# Editing an antibody Fv against a DUF3127 protein

The target is a DUF3127 domain-containing protein, and the sequence used here may be just one domain of it.

Target: MEIKGRVVANLGVQKGRSKAGNEWSKATVVVEYGDQYPKKIALDNMKNADSFGALEVGTEGTFHIEVESREFNGRWYTSVNCWKWETTQQAPAQPVQQPVYQQTQAPKDDMGDPLPF

The binder is an antibody Fv, with heavy and light chains each numbered sequentially.

Starting design: VH: EVQLQESGPSLVKPSQTLSLTCSVTGDSVTSNLRSWIRKFPGNKLEYMGYISQSGSAYYHPSLKSRISITRDTSKNQYYLQLNSVTTEDTATYYCASGNLYVWGAGTTVTVSS VL: DIVLTQSPATLSVTPGDSVSLSCRASQSINKKLHWYQQKSHESPRLLIKYASQLMSGIPSRFSGSGSGTDFTLSINSVETEDFGMYFCQQAFELPRTFGGGTKLEIK

Here is the predicted structure of the unmutated complex.
Amino acid sequence: MEIKGRVVANLGVQKGRSKAGNEWSKATVVVEYGDQYPKKIALDNMKNADSFGALEVGTEGTFHIEVESREFNGRWYTSVNCWKWETTQQAPAQPVQQPVYQQTQAPKDDMGDPLPF
Amino acid sequence: EVQLQESGPSLVKPSQTLSLTCSVTGDSVTSNLRSWIRKFPGNKLEYMGYISQSGSAYYHPSLKSRISITRDTSKNQYYLQLNSVTTEDTATYYCASGNLYVWGAGTTVTVSS
Amino acid sequence: DIVLTQSPATLSVTPGDSVSLSCRASQSINKKLHWYQQKSHESPRLLIKYASQLMSGIPSRFSGSGSGTDFTLSINSVETEDFGMYFCQQAFELPRTFGGGTKLEIK
């Protein structure tokens, strides 16, 4: 799936440690898309969080996404993972090779920290 | 070296349309985001909006109903139109490149009867 | 919109003094803050991007610090050419917003 839009907010890079002791980094940007009735969607990236989190507000691009939900305490939480992006600005928006594995990893997958929403 | 220069009327009557031109030299108008910013009396700055490399525009929500930002690639210029002006639109208007690294000299516009 | 509050509104100093200018954001903006200088009859000039990154050609007496909601522009040993207006600007979200400014003036 892909979304064409503009970055309207950059929430930055969040860092933490899983209960298994693995360090993780997650960048989140908000993209506005749609012509007549614009919508906003928060996009996450964990594999290249520093590059994704360097996107400047106002950047236009095509964002390749994978949508996934996980259950926690009887509630379902959806995340939108951006695994590749193509932009027209000087920002460090480089073509990123699609991972050998499809991006299916949730931002949190243990009991160490609460799910970030 | 990229340079930006604003031009247009210094006086506009209330209810009329304010029209300004930004002339770009040293770069193509389509190679970056092109922004408009204004500074009110009392030194308050307001980001008005931009036209992107693709020609798509973004507008500050408070101006959305009366602002238009356009460009002419053959003249290497981009434009601000602000409809239905009032005395509260009196300001110095600046054009600027995308991430606001390069600013024009500014042009002062007074809205008065 | 994110509100940026600059303080003090006016700062009167003698050349050679060291000063700090404050900018406070209404919410966390991480390090997405820029500092500009505007002297009389000049365009705004970008001094520092992303809270602490000094722009090329800006004297090393300028420095920036902070993250989250509280940011500081510091000038070690103010020189006569430093007098003027100083603005902060958030780059965290659209619309971009500016602080109300701090006027640095000679005592």

The site spans a strand stretch from R6 to V13, helix residue G53, loop residues E56 and V57, the strand from G58 to E60, and T88 and Q89 in another loop. All structures here are model-generated, and their binding effects are predicted, not measured. Each mutant is made from, and compared with, the best design so far, called the template.

## Light L94I

Light L94, in CDR-L3, forms a backbone-to-backbone hydrogen bond with target V8 and rests against V8 and V57. With isoleucine, predicted binding is reduced, and the mutant cannot be placed reliably. Both residues are hydrophobic and equal in size, so shape probably matters: isoleucine branches next to the backbone, where it may crowd the pairing. Leucine stays.

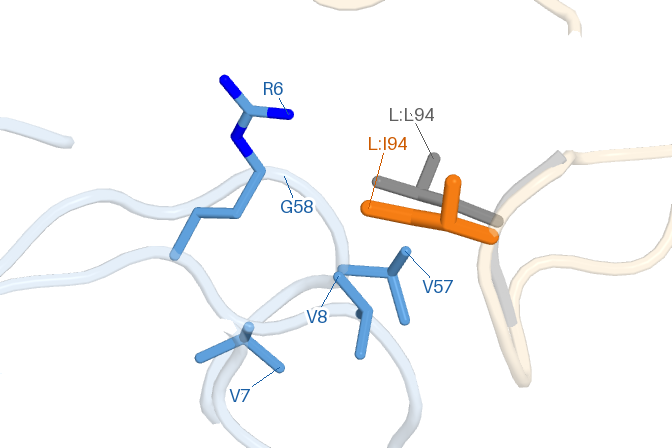
Light L94I overlaid on the template's pose near target V8 and V57, with the old side chain gray, the new one orange and target residues blue. In every panel, a dashed line is a polar contact in that particular model; the text counts only contacts that most of the models share.

## Heavy Y50G

Heavy Y50, in CDR-H2, lies against target G58 and hydrogen-bonds to its backbone. On changing it to glycine, the modelled interface deteriorates sharply, leaving no trustworthy pose. Having no side chain, G58 offers exposed backbone that a ring can cover, and the edit presumably sacrifices both that cover and the bond.

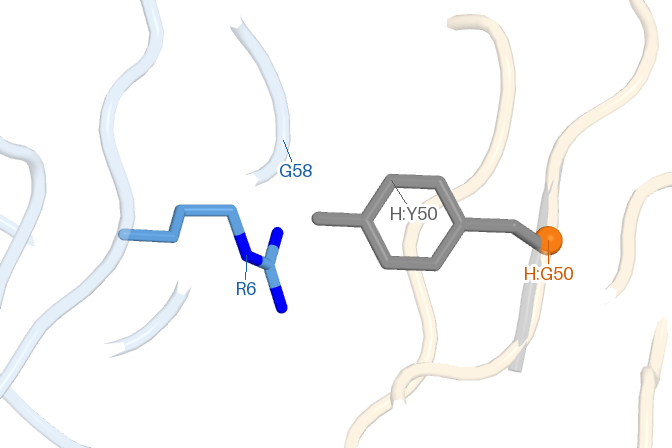
Heavy Y50G overlaid on the template's pose, with target R6 and G58.

## Light A91W

Light A91, in CDR-L3, only grazes target V57. The tryptophan mutant is a far poorer predicted binder, and its placement is uncertain. A faint contact need not mean spare room, and the bulky indole probably does not fit.

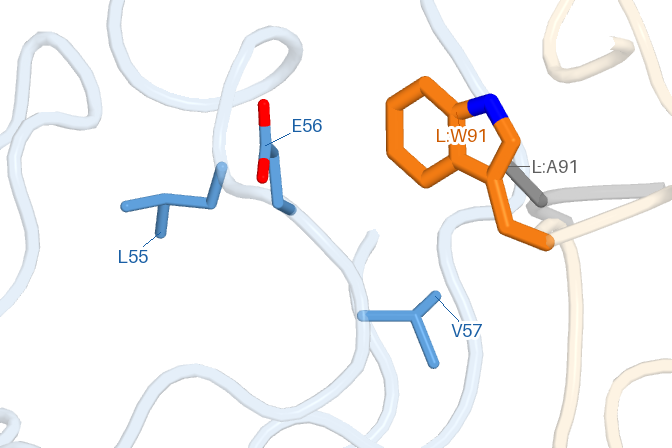
Light A91W overlaid on the template's pose, with target L55, E56 and V57.

## Heavy Y50V

Valine now replaces the heavy-chain tyrosine that covers and hydrogen-bonds to target G58. Predicted binding is greatly reduced, again without a dependable pose. Together with glycine, this suggests that a small hydrophobic group cannot stand in for tyrosine's reach, flat face and hydroxyl. Y50 stays.

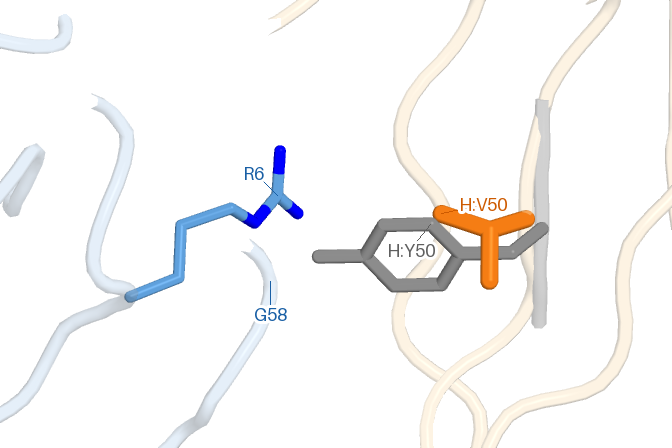
Heavy Y50V overlaid on the template's pose, with target R6 and G58.

## Light F92Y

Light F92, in CDR-L3, pairs its backbone with that of target N10 and sits against N10 and L11. Adding a hydroxyl improves predicted binding, and this mutant becomes the template. Y92 makes the same contacts, so they do not explain the gain, though a more polar ring tip may suit a partly exposed position.

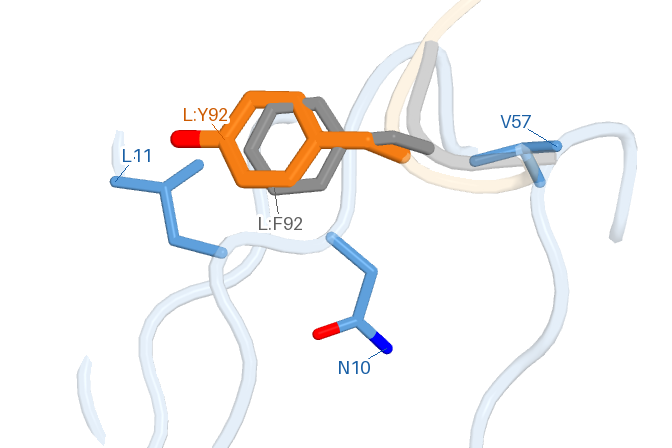
Light F92Y, with target N10, L11 and V57.

## Heavy N99S

Heavy N99, in CDR-H3, makes only slight contact with target E56. Serine here is expected to reduce affinity substantially, although it gains a hydrogen bond to E56. The contacts do not account for the loss; perhaps asparagine helps shape this short loop. N99 is kept.

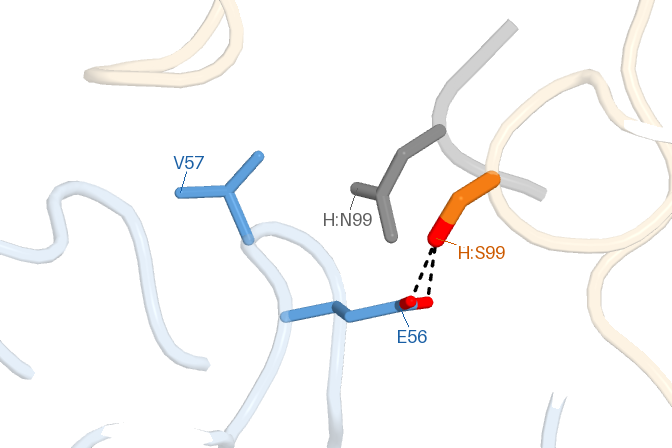
Heavy N99S, with target E56 and V57.

## Light L94W

Tryptophan replaces the light-chain leucine that pairs with target V8 and touches V8 and V57. The modelled interface deteriorates badly, and no reliable pose emerges. Considering isoleucine too, the space between these valines seems sensitive to both size and shape.

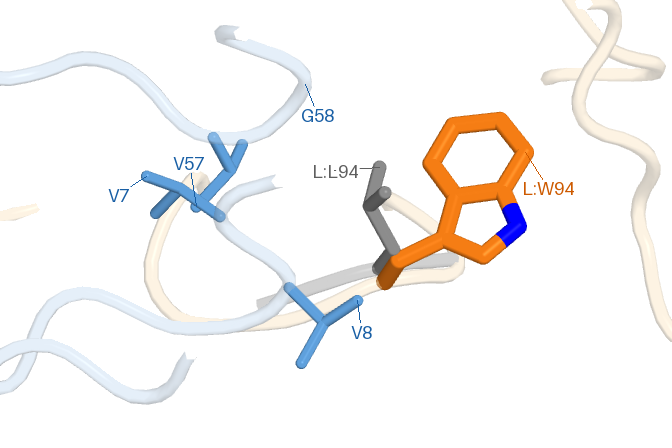
Light L94W overlaid on the template's pose, with target V7, V8, V57 and G58.

## Light N30Y

Light N30, in CDR-L1, hydrogen-bonds to the backbone of target L11. The tyrosine mutant is a much poorer predicted binder. Its ring leans on L11 without that bond, the pose shifts, and light Y92 picks up contact with target A9. Extra packing apparently cannot replace a compact polar group at this strand.

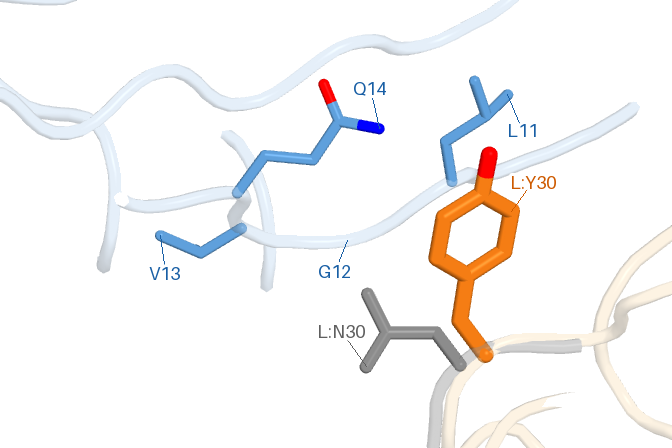
Light N30Y, with target L11 through Q14.

## Light R96V

Light R96, in CDR-L3, lies against target V57 and hydrogen-bonds to its backbone. With valine, predicted binding is sharply reduced and the pose becomes uncertain. Valine cannot donate a side-chain hydrogen bond and is probably too short to preserve the packing.

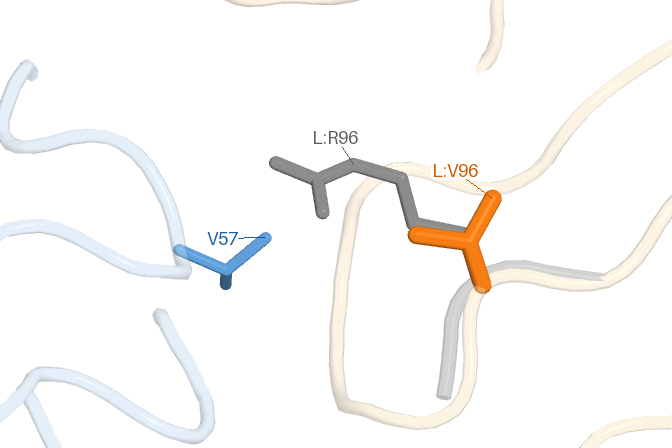
Light R96V overlaid on the template's pose, with target V57.

## Light R96T

Threonine is the next replacement for the arginine that touches target V57 and bonds to its backbone. It too is expected to reduce affinity greatly, and yields no convincing pose. Polarity alone seems insufficient: both replacements lack arginine's length and its positive charge, which may suit the nearby target E56. R96 stays.

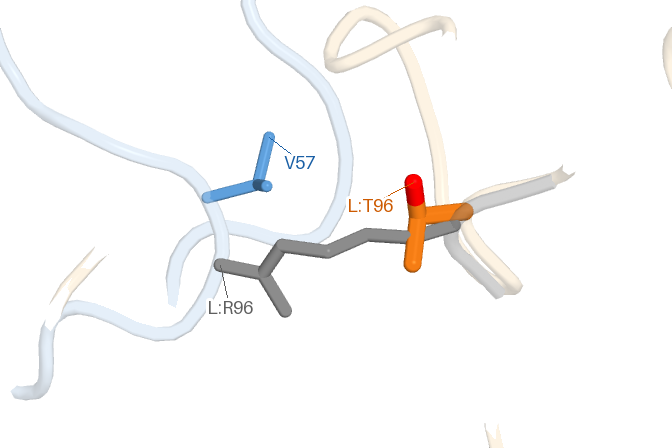
Light R96T overlaid on the template's pose, with target V57.

## Heavy L33M

Heavy L33, in CDR-H1, rests on target G58. With methionine the modelled interface improves, and the edit joins light F92Y in the template. M33 touches the same residue, so no new contact explains the gain. Its flexible, unbranched chain may settle more closely onto the glycine.

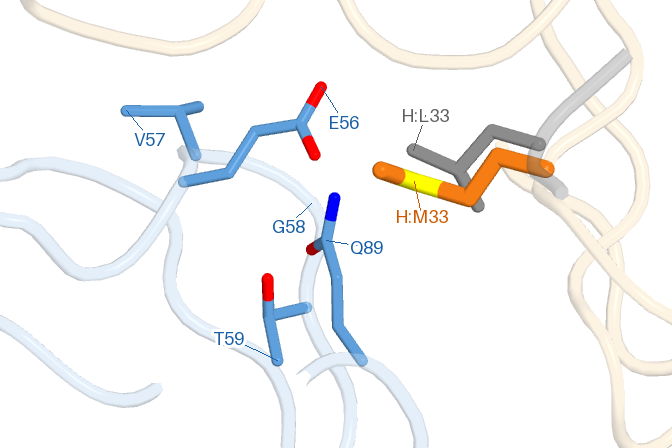
Heavy L33M, with target E56 through T59 and Q89.

## Heavy S54D

Heavy S54, in CDR-H2, hydrogen-bonds to target E60. Aspartate makes a far poorer predicted binder, with no well-defined pose. The likely reason is that it removes a hydrogen-bond donor and sets one negative charge beside another. Serine stays.

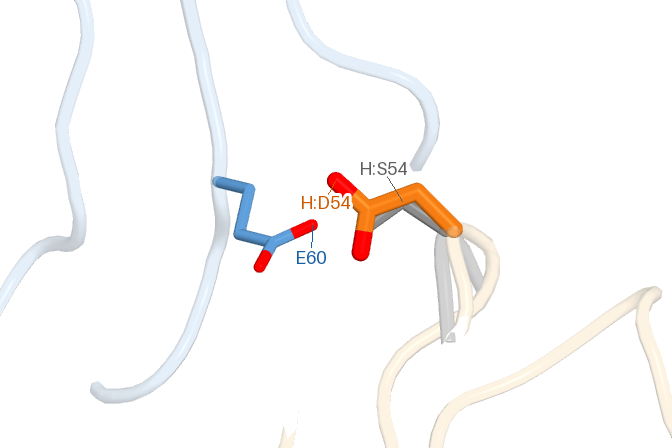
Heavy S54D overlaid on the template's pose, with target E60.

## Light L94W with heavy M33 present

This edit returns on the updated template, where light L94 still pairs with target V8 and touches V8 and V57. Predicted binding is again greatly reduced, and the complex cannot be modelled with confidence. Methionine on the other chain appears to do nothing to relieve the presumed crowding.

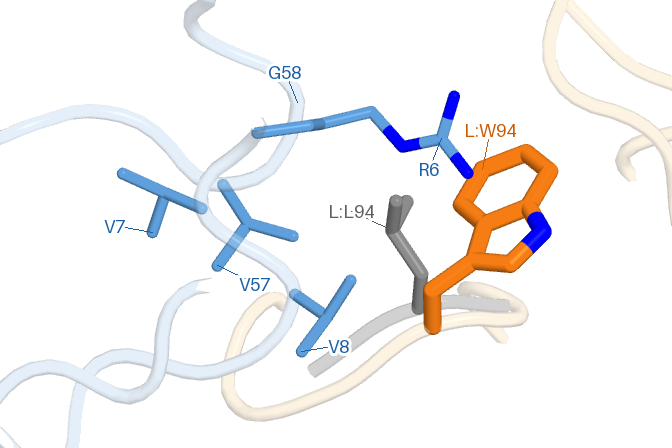
Light L94W overlaid on the template's pose, with target R6 through V8, V57 and G58.

## Light N30R

In the current template, light N30 hydrogen-bonds to the backbones of target L11 and V13. Arginine is expected to reduce affinity by a wide margin. It keeps the L11 bond and lies against that residue but loses V13, while heavy S56 gains a bond to target E60. As with tyrosine, a large side chain seems to fit this strand less well than the short amide, which is retained.

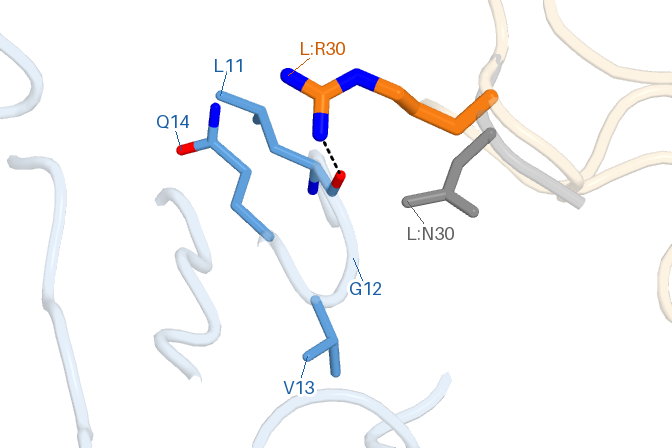
Light N30R, with target L11 through Q14.

## Heavy Y58Q

Heavy Y58, in CDR-H2, lies against target R6. With glutamine, the modelled interface deteriorates severely and the pose is unresolved. Aromatic rings make good partners for arginine, through broad packing and cation–π attraction, and glutamine probably cannot supply an equivalent surface. Y58 stays.

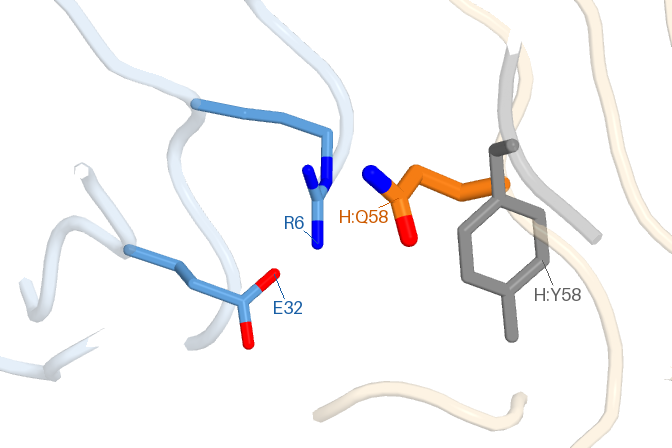
Heavy Y58Q overlaid on the template's pose, with target R6 and E32.

## Light A91P

Proline replaces the light-chain alanine that just brushes target V57. Predicted binding is improved, and the edit enters the template. P91 itself still hardly touches V57, but the pose shifts and light R96 loses its hydrogen bond to the V57 backbone. Direct contacts do not explain the gain. Proline may steady CDR-L3 while remaining compact enough to fit where tryptophan apparently does not.

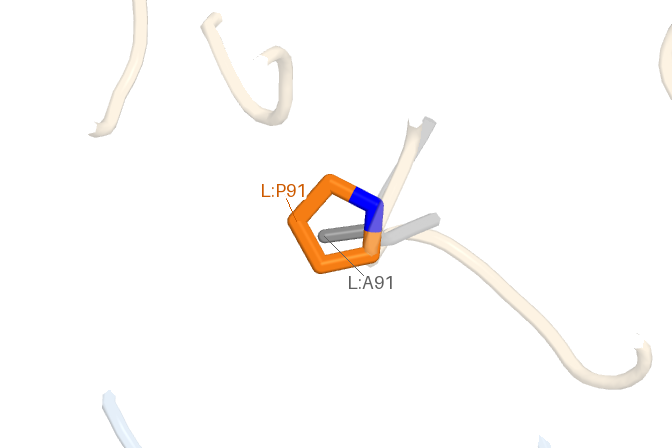
Light A91P, with the previous binder overlaid on the new pose and no target residue near enough to draw.

## Light Y92F

This edit restores phenylalanine where light Y92 pairs with target N10 and touches N10 and L11. The mutant is a much poorer predicted binder. Those local contacts survive, but the pose shifts: light N30 loses its bond to target V13, and light R96 loses a salt bridge it makes with target E56 in this template. The hydroxyl may help indirectly by favoring a pose that supports these interactions. Tyrosine is kept.

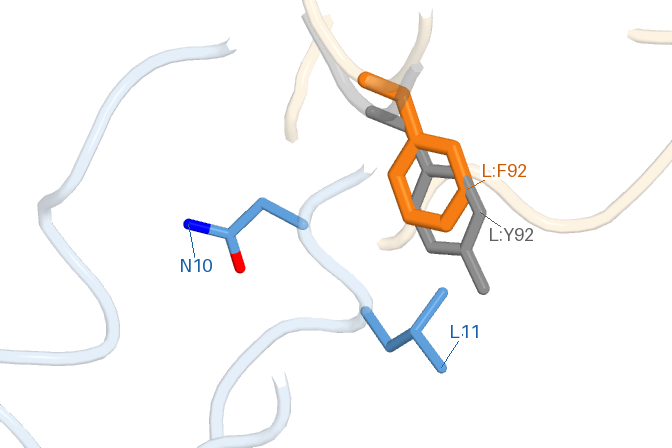
Light Y92F, with target N10 and L11.

## Heavy S54T

Threonine replaces the heavy-chain serine that hydrogen-bonds to target E60. Predicted binding is essentially unchanged, so the template keeps serine. The pose shifts, but T54 preserves the bond. Set beside aspartate, this suggests that a neutral hydroxyl matters more than an added methyl group.

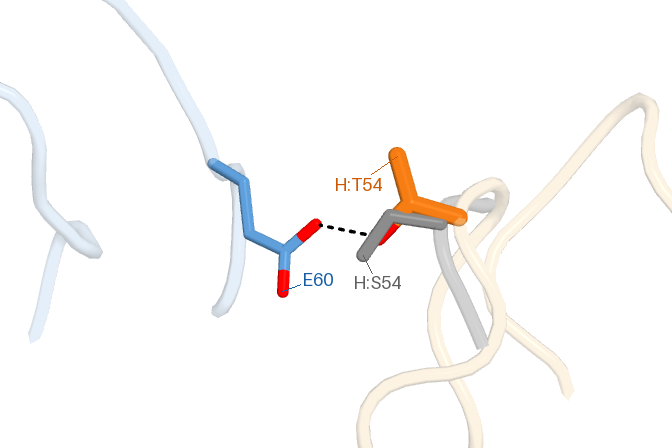
Heavy S54T, with target E60.

## The resulting design

The best design combines heavy L33M with light A91P/F92Y. It is a far better predicted binder than the start, and its interface is modelled with confidence.

Final design: VH: EVQLQESGPSLVKPSQTLSLTCSVTGDSVTSNMRSWIRKFPGNKLEYMGYISQSGSAYYHPSLKSRISITRDTSKNQYYLQLNSVTTEDTATYYCASGNLYVWGAGTTVTVSS VL: DIVLTQSPATLSVTPGDSVSLSCRASQSINKKLHWYQQKSHESPRLLIKYASQLMSGIPSRFSGSGSGTDFTLSINSVETEDFGMYFCQQPYELPRTFGGGTKLEIK

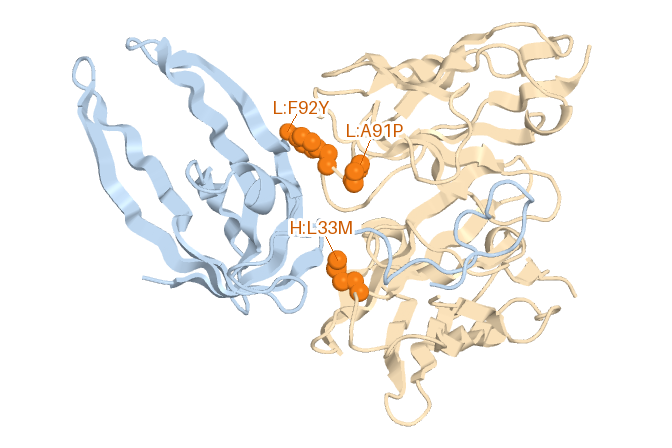
The whole final complex, with the target pale blue, the binder pale orange and side chains that differ from the start as orange spheres.

## What this target wants

Along target V8 to V13, the predictions favor backbone pairing supported by well-fitted side chains: leucine at light 94 against V8 and V57, tyrosine at light 92 against N10 and L11, and asparagine at light 30 bonding to the L11 and V13 backbones. Beside them, light 91 does best with compact, rigid proline.

Around target E56 to G58, they favor a long, positive arginine at light 96, asparagine at heavy 99, and tyrosine at heavy 50 with methionine at heavy 33 over the glycine. Target R6 suits an aromatic ring at heavy 58, and E60 a small hydroxyl donor at heavy 54. Other contacts, including light K32 with target N10 and G53, light Y50 with E56, and heavy Q53 with T88, remain untested.

The predictions argue against bulky replacements at light 30, 91 and 94, branching next to the backbone at light 94, and negative charge facing E60. They also disfavor shortening heavy Y50, heavy N99 or light R96, and removing the ring of heavy Y58 or the hydroxyl of light Y92. The favored edits are modest changes to residues already at the interface, and an extra hydrogen bond is no guarantee of better predicted binding.